# Worked problems in binding a mixed greasy and charged surface

How does a small binder grip a surface that is oily in one place, charged in the next and bare backbone in a third? The target, Immunity MXAN-0049 protein domain-containing protein, poses that problem. Its site offers Phe5, Phe15, Leu31, Ile62, Val193 and Ile195 as greasy surface. Among them sit the charged residues Glu7, Arg13, Glu25, Lys140 and Lys167, and loops whose backbone can accept or donate hydrogen bonds.

Target sequence: MNYYFLESQYPRRGFISGGTTFTPELDMNYLAIENPLPEGTTADVELLSTVRNLNVDYFETITGTRHVSDRFKTLLEETKTNTQFIPTTVCYHDGRSVEKTYWTAHQLDRLDVFDYERSEYGRKTVIAASVQQPPRKIVKVVARICLHEERIGEHEFFMLDYINIFKPIISKDFYEVCRKHKLNLNVTEVENVSI

The binder is a nanobody, a single antibody domain that reaches its target mainly through three loops, CDR1, CDR2 and CDR3. Its residues are numbered sequentially along the chain.

Starting binder sequence: EVQLQASGGGLVQAGGSLRLSCAASRSISSAIYLGWYRQAPGKQRELVASITGDGTKDYPDSVKGRFAISRDNAENTVYLQMNSLKPEDTAVYYCNTKYEFLPPFWGQGTQVTVSS

Co-folded model of the target and the binder:
């Protein structure tokens, strides 16, 4: 297959960040927000005390936010993507600012491209309705992932819809562009992931 | 889905101690992150303790030296020992876990109230 999951780099000594604070404060859990964030929203990330030199182009926080370097944002903007980039301040635990500029990548591309005929997966589970989201059927157990690549079209950076995997997908071609620009990205082939 | 059950909250006098527990329905031995957060009225949720899969622990300055996170993989339980409690520690405390590829899972909160 021609796709990777994009992964946060987890240093051997720990996780890079614990959470993200938004200004103004969000009115619901970040993971439940499927619409664009309000114009003028900013974010702050405090890195864990074990992070002394942040030099990655992509990382994730435990609250589910995803962050990209300015260089990665520039390359993403040259692709077909529906991603809102939120100005983000990233600080080390001691309050020092990091050298790179980072953005919160609020990804709005959720594609229904999981191939249910070729994939190996468990029964869909109904997620109970809440005041914030209608009921949905999702797959929570996956042994083998196959994608309808014809439905992906020109998308090179997107999320799977209806599957309980919370990682962006990038194309192998776009990944090679990123490597040629010396970006520090961690990836895993889509077919090698099970949950 | 991972279910998390937080317990151990209550009312305590300033200077006292409490121990919070968070029981998980899935093995925590493979978790890449275990954490405790708190939220006081009118404030945003903040991290108070974390432990990563490699055993590294982290605390904000406001609780460092007073709070201690620990894990018991055999019992699938995460603990938060809170000592020398202050009225400003009053909040709802939440535990969470992160597994690779899955969304983070959060427990229901447990109320901690510290009287002066």
């Amino acid at each position: 297959m021609n796709y990777y999951f994009l992964e946060s780099q987890y240093p051997r000594r720990g996780f890079i960040s614990g959470g993200t604070t938004f200004t103004p404060e969000l009115d619901m859990n970040y993971l439940a927000i499927e619409n664009p964030l309000p114009e003028g929203t900013t974010a702050d990330v405090e890195l864990l005390s074990t992070v002394r030199n942040l030099n990655v182009d992509y990382f994730e926080t435990i609250t589910g936010t995803r962050h990209v370097s300015d260089r990665f944002k520039t390359l993403l903007e040259e692709t077909k993507t529906n991603t809102q980039f939120i100005p983000t301040t990233v600080c080390y635990h001691d309050g020092r600012s990091v050298e790179k500029t980072y953005w919160t990548a609020h990804q709005l591309d959720r594609l229904d491209v999981f191939d249910y005929e070729r994939s190996e997966y468990g029964r869909k589970t109904v997620i109970a309705a809440s005041v914030q989201q209608p009921p949905r059927k999702i797959v929570k157990v996956v042994a083998r992932i196959c994608l309808h690549e014809e439905r992906i079209g020109e998308h090179e950076f997107f999320m799977l819809d209806y599957i309980n995997i919370f990682k962006p997908i990038i194309s192998k071609d776009f990944y090679e562009v990123c490597r040629k620009h010396k970006l520090n990205l961690n990836v895993t082939e889509v077919e090698n992931v099970s949950i | 889905e991972v279910q998390l059950q937080a317990s151990g909250g209550g009312l305590v006098q300033a200077g006292g101690s409490l121990r919070l527990s968070c029981a998980a329905s899935r093995s925590i031995s493979s978790a890449i992150y275990l954490g405790w957060y708190r939220q006081a009225p009118g404030k945003q949720r903040e991290l108070v303790a974390s432990i990563t899969g490699d055993g590294t622990k982290d605390y904000p300055d406001s609780v460092k030296g007073r709070f201690a996170i620990s894990r018991d993989n055999a019992e699938n339980t995460v603990y938060l020992q809170m000592n020398s409690l202050k009225p400003e520690d009053t909040a709802v405390y939440y535990c969470n876990t992160k597994y690779e590829f899955l969304p983070p899972f959060w427990g229901q909160g447990t109320q901690v109230t510290v009287s002066s």

In the starting model, binder Tyr33 (CDR1) packs on target Phe15 and Ile62, while Asp58 (CDR2) hydrogen-bonds to Ser49. In CDR3, Phe101 lies against Phe5, Glu7, Lys167 and Val193, and Pro104 against Leu31 and Ile62.

Nothing here was measured in a laboratory: the structures are computed, and each replacement is judged by how a structure prediction model scores its own interface. Each candidate is compared with the template, the best design so far.

## 1. Tyr33Asn with Phe101Ile

What happens when two aromatic side chains, one in CDR1 and one in CDR3, are replaced together by Asn and Ile?

The pair scores far below the template, which stays unchanged. In the template, Tyr33 covers target Phe15 and Ile62, and Phe101 packs on Phe5, Glu7, Lys167 and Val193 while its backbone pairs with that of Phe166. The model finds no reliable placement for the new side chains. Losing two aromatic rings from greasy surface probably hurts, but the two effects cannot be separated.

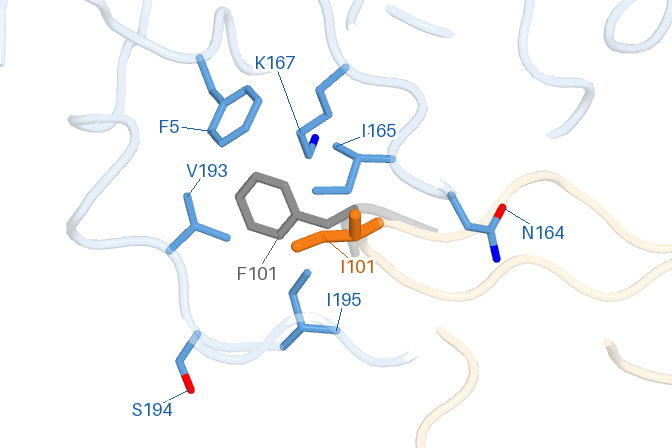
Close-up of Phe101Ile, with the old side chain gray, the new one orange and target residues Phe5, Asn164, Ile165, Lys167, Val193, Ser194 and Ile195 blue. Each close-up shows one of several predicted models, with close polar atoms joined by dashes; some don't hold up in repeat predictions, and the text doesn't count them.

## 2. Asp54Tyr with Pro104Asn

Can CDR2 take an aromatic residue at 54 while CDR3 takes a polar one at 104?

This candidate is computed to be strongly unfavorable, and the template is kept. Asp54 had packed on target Arg13 and hydrogen-bonded to its backbone; Pro104 had packed on Leu31 and Ile62. Neither replacement settles into a trustworthy position. Tyr removes a negative charge beside Arg13, and Asn puts a polar group near greasy residues, so either could plausibly contribute.

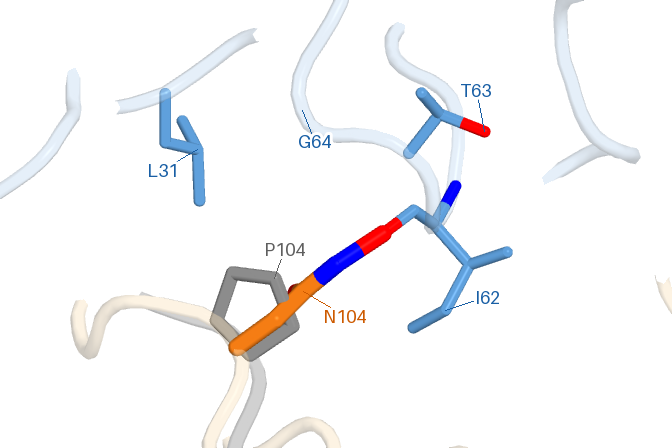
Close-up of Pro104Asn, with target residues Leu31, Ile62, Thr63 and Gly64.

## 3. Thr52Asn

In CDR2, Thr52 gives way to Asn. Does a polar amide suit this spot?

It is computed to be highly favorable, scoring far above the template and becoming the new one. Thr52 packed on target Gly14 and Phe15. Asn52 keeps Gly14 and adds a side-chain hydrogen bond to the backbone of Phe15, a likely reason for the gain. Elsewhere, binder Asp61 gains a hydrogen bond to His93, although Phe101 loses its backbone pairing with Phe166 and Pro104 its packing on Ile62.

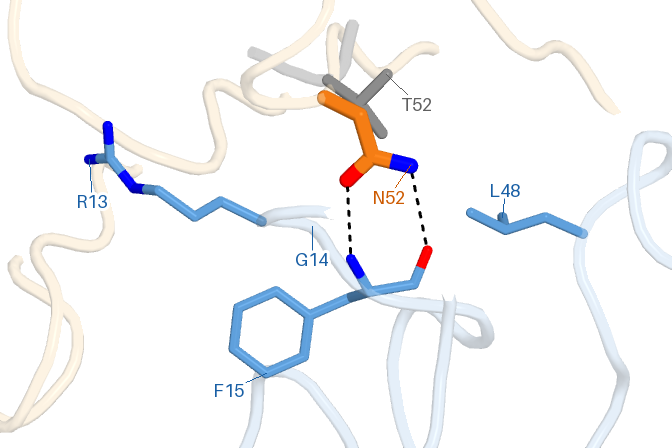
Close-up of Thr52Asn, with target residues Arg13, Gly14, Phe15 and Leu48.

## 4. Tyr59Trp

Would a larger aromatic ring help at position 59, at the end of CDR2?

No: Trp59 scores below the template, which carries on as before. Both Tyr59 and Trp59 make only marginal contact with target His93. The backbone bond between binder Phe101 and target Phe166 even returns. The contacts therefore do not explain the drop.

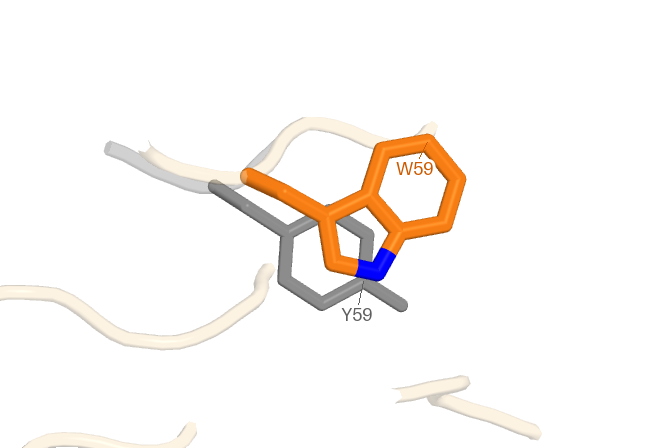
Close-up of Tyr59Trp; no target residue is close enough to be drawn.

## 5. Lys98Ile

Lys98 opens the CDR3 contact region. Can a purely greasy side chain take its place?

The computed answer is firmly unfavorable, and Lys98 remains in the template. Lys98 packs on target Phe15 and Ile62; Ile98 keeps Ile62 but exchanges Phe15 for Ile16. Nearby, Tyr37 loses its hydrogen bond to the backbone of Gly18, and Gln44 loses the one to the backbone of Phe22. The shorter, uncharged side chain seems a poor substitute for Lys, whose long chain can lie along greasy surface.

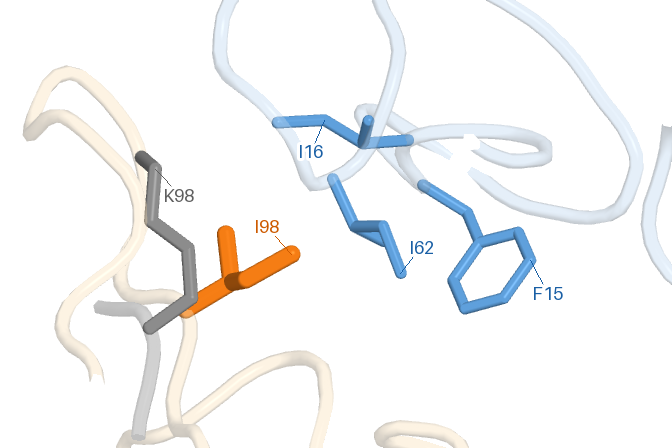
Close-up of Lys98Ile, with target residues Phe15, Ile16 and Ile62.

## 6. Phe101Tyr with Leu102Glu

Two neighbors in CDR3 become more polar: Phe101 gains a hydroxyl as Tyr, and Leu102 becomes Glu. Is that a sound trade?

Together they score above the template and are carried forward. Phe101 packed on target Phe5, Lys167 and Val193. Tyr101 gives up Phe5 but reaches Glu7 and Ile195, hydrogen-bonds to Glu7, and restores the backbone bond to Phe166. Glu102 still packs on Ile195, as Leu102 did. Tyr's combination of ring and hydroxyl fits this mixed patch, though the share owed to Glu102 is unknown.

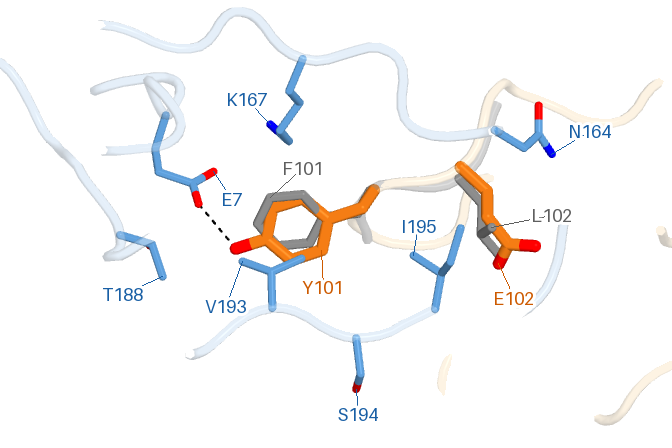
Close-up of Phe101Tyr and Leu102Glu, with target residues Glu7, Asn164, Lys167, Thr188, Val193, Ser194 and Ile195.

## 7. Asn52Thr with Asp54Ser

What if position 52 returns to Thr while Asp54 becomes Ser?

The candidate falls far below the template, so both original residues stay. Asn52 had packed on target Gly14 and bonded to the backbone of Phe15; Thr52 holds no steady contact. Position 54 merely moves from a light touch on Arg13 to one on Arg12, and Asp58 loses its packing on Leu48. The lost hydrogen bond is a likely factor, but Asp54Ser may share the blame.

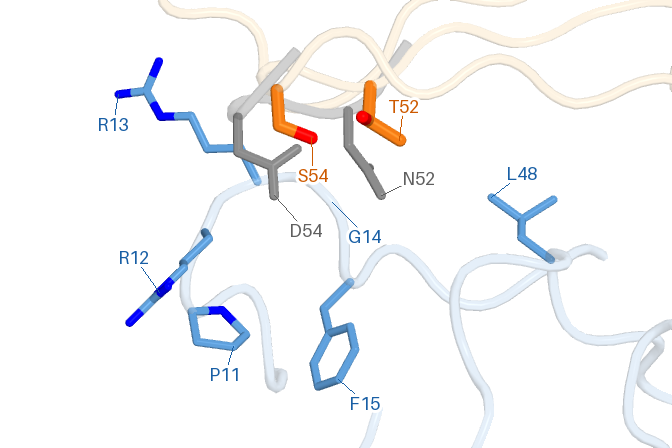
Close-up of Asn52Thr and Asp54Ser, with target residues Pro11, Arg12, Arg13, Gly14, Phe15 and Leu48.

## 8. Pro104Phe

Pro104 lies late in CDR3. Would a large aromatic ring cover more of the target?

It is computed to be very unfavorable, and Pro104 is retained. Pro104 packs on target Leu31, whereas Phe104 has no dependable modelled position. The ring is greasy enough for the neighborhood, so its bulk is the likelier problem.

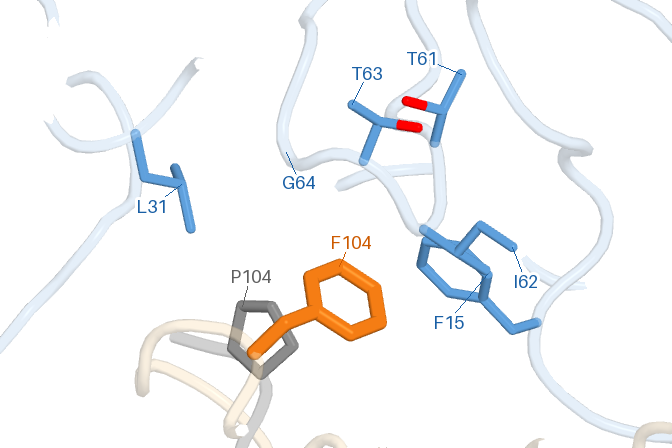
Close-up of Pro104Phe, with target residues Phe15, Leu31, Thr61, Ile62, Thr63 and Gly64.

## 9. Asn52Gln

Gln carries the same amide as Asn on a longer side chain. Is the amide alone enough at position 52?

Apparently not: Gln52 scores below the template, and Asn52 stays. The hydrogen bond to the backbone of target Phe15 survives, but packing on Gly14 disappears. Pro104 gains contact with Thr63 without rescuing the score. Side-chain length, not just polarity, seems to matter here.

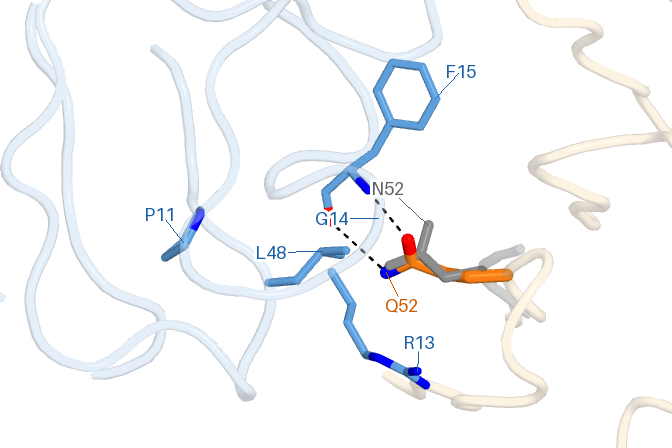
Close-up of Asn52Gln, with target residues Pro11, Arg13, Gly14, Phe15 and Leu48.

## 10. Tyr33Trp with Glu100Asp

CDR1 receives a larger aromatic ring at 33, while CDR3 receives a shorter acid at 100. Do they help?

The pair is computed to be favorable and becomes the template. Tyr33 packed on target Phe15 and Ile62; Trp33 holds both and adds Gly18 and Leu48. Asp100, like Glu100, remains near the like-charged Glu7. Tyr101 also regains Phe5. The broader Trp surface is a plausible source of the gain, but Glu100Asp was not tested separately.

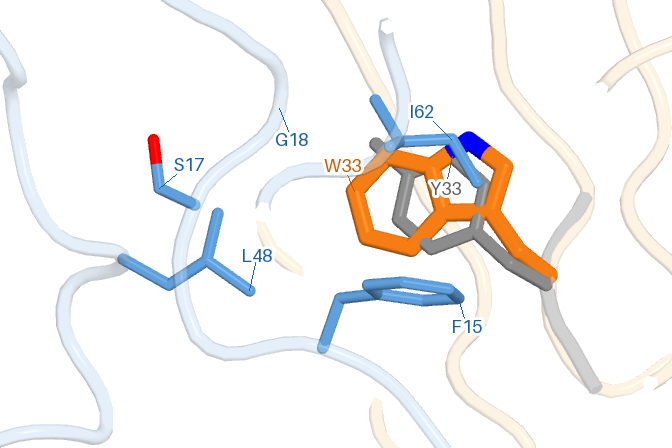
Close-up of Tyr33Trp, with target residues Phe15, Ser17, Gly18, Leu48 and Ile62.

## 11. Tyr101His

Can His, a smaller and more polar ring, do Tyr101's work in CDR3?

His101 scores below the template, so Tyr101 is kept. The hydrogen bond to target Glu7 remains, as does packing on Glu7, Lys167 and Val193. Contacts with Phe5 and Ile165 go, along with the hydrogen bonds to Thr188 and the backbone of Phe166. The smaller ring probably covers the greasy part of this patch less well.

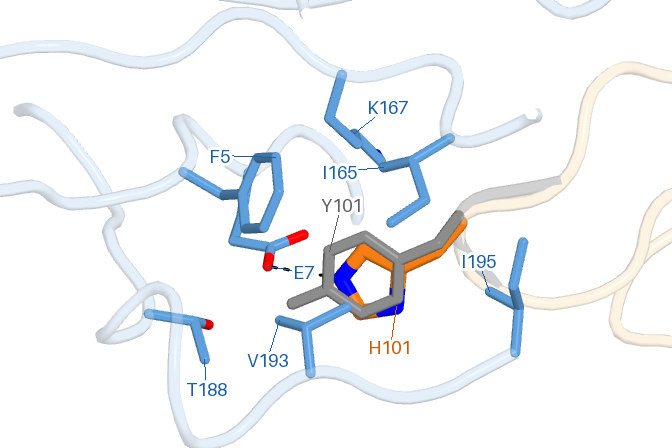
Close-up of Tyr101His, with target residues Phe5, Glu7, Ile165, Lys167, Thr188, Val193 and Ile195.

## 12. Ile32Arg with Glu102Asp

How does the interface respond to a positive charge at 32 in CDR1 and a shorter acid at 102 in CDR3?

It scores level with the template, which is not replaced. Ile32 packs on target Arg13 and Phe15; Arg32 keeps only Phe15, as might be expected when like charges meet. Asp102 just grazes Ile195, where Glu102 had packed. These local losses bring no clear computed penalty.

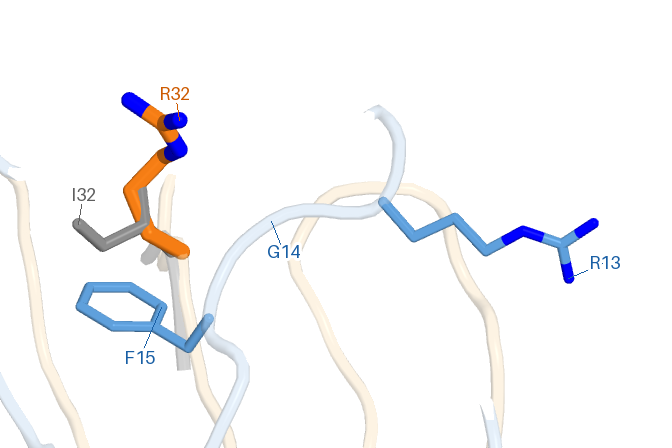
Close-up of Ile32Arg, with target residues Arg13, Gly14 and Phe15.

## 13. Tyr59Arg with Lys98Arg

Do two Arg residues, one in CDR2 and one in CDR3, improve matters?

The outcome is essentially neutral, and the template stands. Arg59 touches target His93 as lightly as Tyr59 did. Arg98 retains Phe15 and Ile62, and adds a salt bridge to Glu60 and hydrogen bonds to the backbone of Thr61 and Ile62. Yet Glu102 loses Ile195. Why the new polar contacts earn no clear gain is not evident.

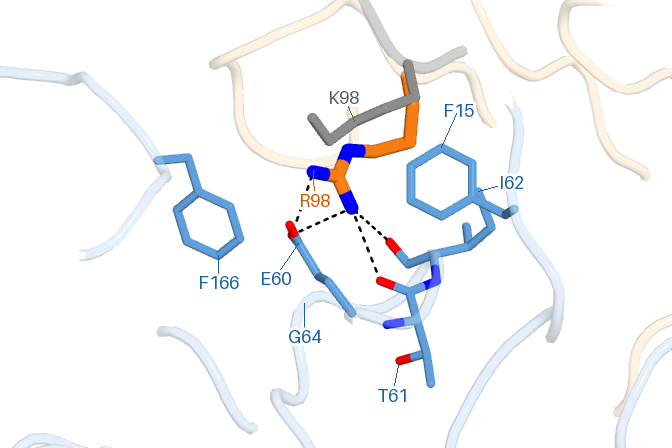
Close-up of Lys98Arg, with target residues Phe15, Glu60, Thr61, Ile62, Gly64 and Phe166.

## 14. Gly53Asp with Pro103Tyr

Will an acid in CDR2 and an aromatic ring in CDR3 find useful partners?

They find partners, but the score is about equal to the template's, which remains in place. Asp53 forms a salt bridge with target Arg13, as opposite charges can. Tyr103 keeps Asn164 and Phe166, adds Leu31 and Ile165, and its backbone hydrogen-bonds to Asn164. Asn52, however, loses Gly14, which may offset some of the benefit.

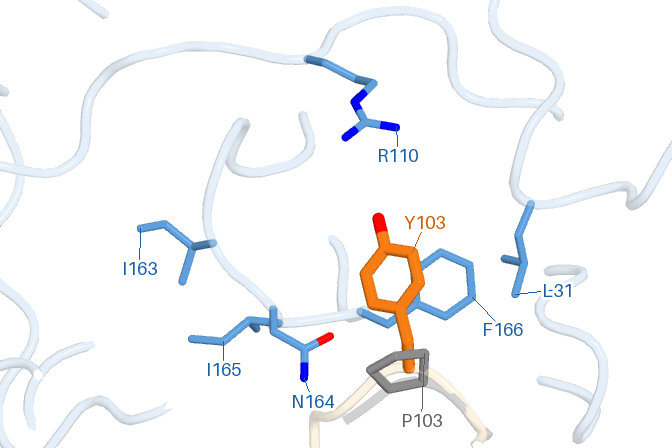
Close-up of Pro103Tyr, with target residues Leu31, Arg110, Ile163, Asn164, Ile165 and Phe166.

## 15. Trp33Ile with Asn52Ser

What if the CDR1 ring becomes a branched aliphatic chain and the CDR2 amide a small hydroxyl?

This is computed to be unfavorable, and neither change is adopted. Ile33 keeps target Phe15 and Ile62 but loses Gly18 and Leu48. Ser52 only brushes Arg13, giving up Gly14 and the backbone of Phe15. Lys98 also loses its packing. Smaller side chains likely leave more surface uncovered, though the two contributions remain mixed.

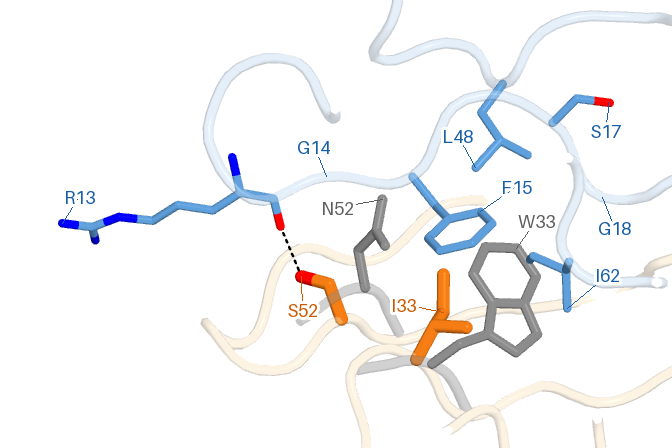
Close-up of Trp33Ile and Asn52Ser, with target residues Arg13, Gly14, Phe15, Ser17, Gly18, Leu48 and Ile62.

## 16. Trp33Tyr with Asn52Leu

Can Tyr return at 33 if position 52 turns greasy?

The combination scores far below the template, which is retained. Tyr33 packs only on target Ile62, without Phe15, Gly18 or Leu48. Leu52 packs on Arg12 and cannot make Asn's side-chain hydrogen bond to the backbone of Phe15. That missing bond is a reasonable suspect, but Trp33Tyr changed at the same time.

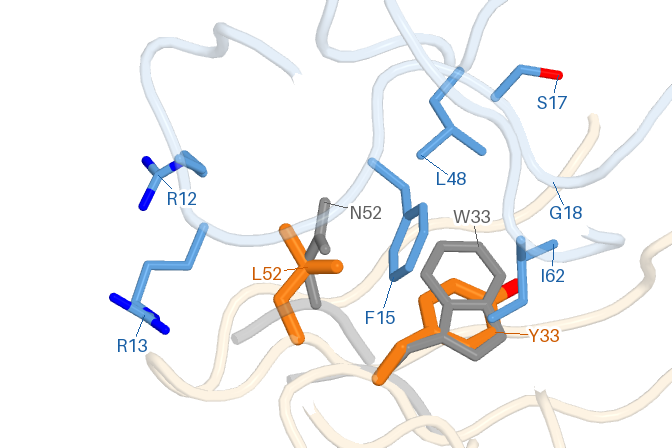
Close-up of Trp33Tyr and Asn52Leu, with target residues Arg12, Arg13, Phe15, Ser17, Gly18, Leu48 and Ile62.

## What this target wants from a binder

The best design overall is the template formed at candidate 10. It carries Tyr33Trp, Thr52Asn, Glu100Asp, Phe101Tyr and Leu102Glu, and scores far above the starting binder.

Final binder sequence: EVQLQASGGGLVQAGGSLRLSCAASRSISSAIWLGWYRQAPGKQRELVASINGDGTKDYPDSVKGRFAISRDNAENTVYLQMNSLKPEDTAVYYCNTKYDYEPPFWGQGTQVTVSS

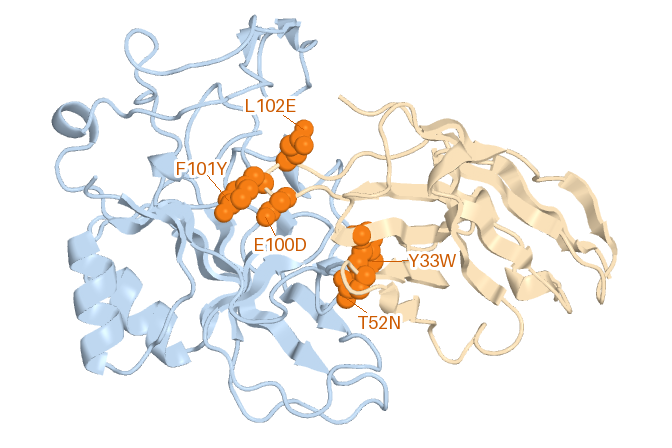
The whole final complex, with the target pale blue, the binder pale orange and the side chains that differ from the start shown as orange spheres.

The predictions favor Asn at 52 most clearly: it is short enough to pack on target Gly14 and polar enough to bond to the backbone of Phe15. Thr and Gln score lower in single comparisons, and candidates containing Ser or Leu there also fall.

At 101, an aromatic ring with a hydroxyl suits the patch from Phe5 to Val193, with Glu7 beside it. His is worse on its own; Ile fails only in company. At 33, a broad aromatic residue over Phe15, Gly18, Leu48 and Ile62 looks best, although every test there included a second replacement.

Position 98 favors a long, positively charged side chain: Ile is strongly unfavorable, while Arg is tolerated alongside Tyr59Arg. Pro104 is best left alone, since Phe fails by itself and Asn fails in a pair. Trp at 59 is also best avoided, for reasons the contacts do not reveal.

Other lessons are looser. Both candidates altering Asp54 fall far, but never in isolation. Changes at 32, 53, 102 and 103 can be neutral in the pairs tested. An added salt bridge, then, is no guarantee of a better prediction; the predictions favor keeping the close fit at 52 and the aromatic cover at 33 and 101 first.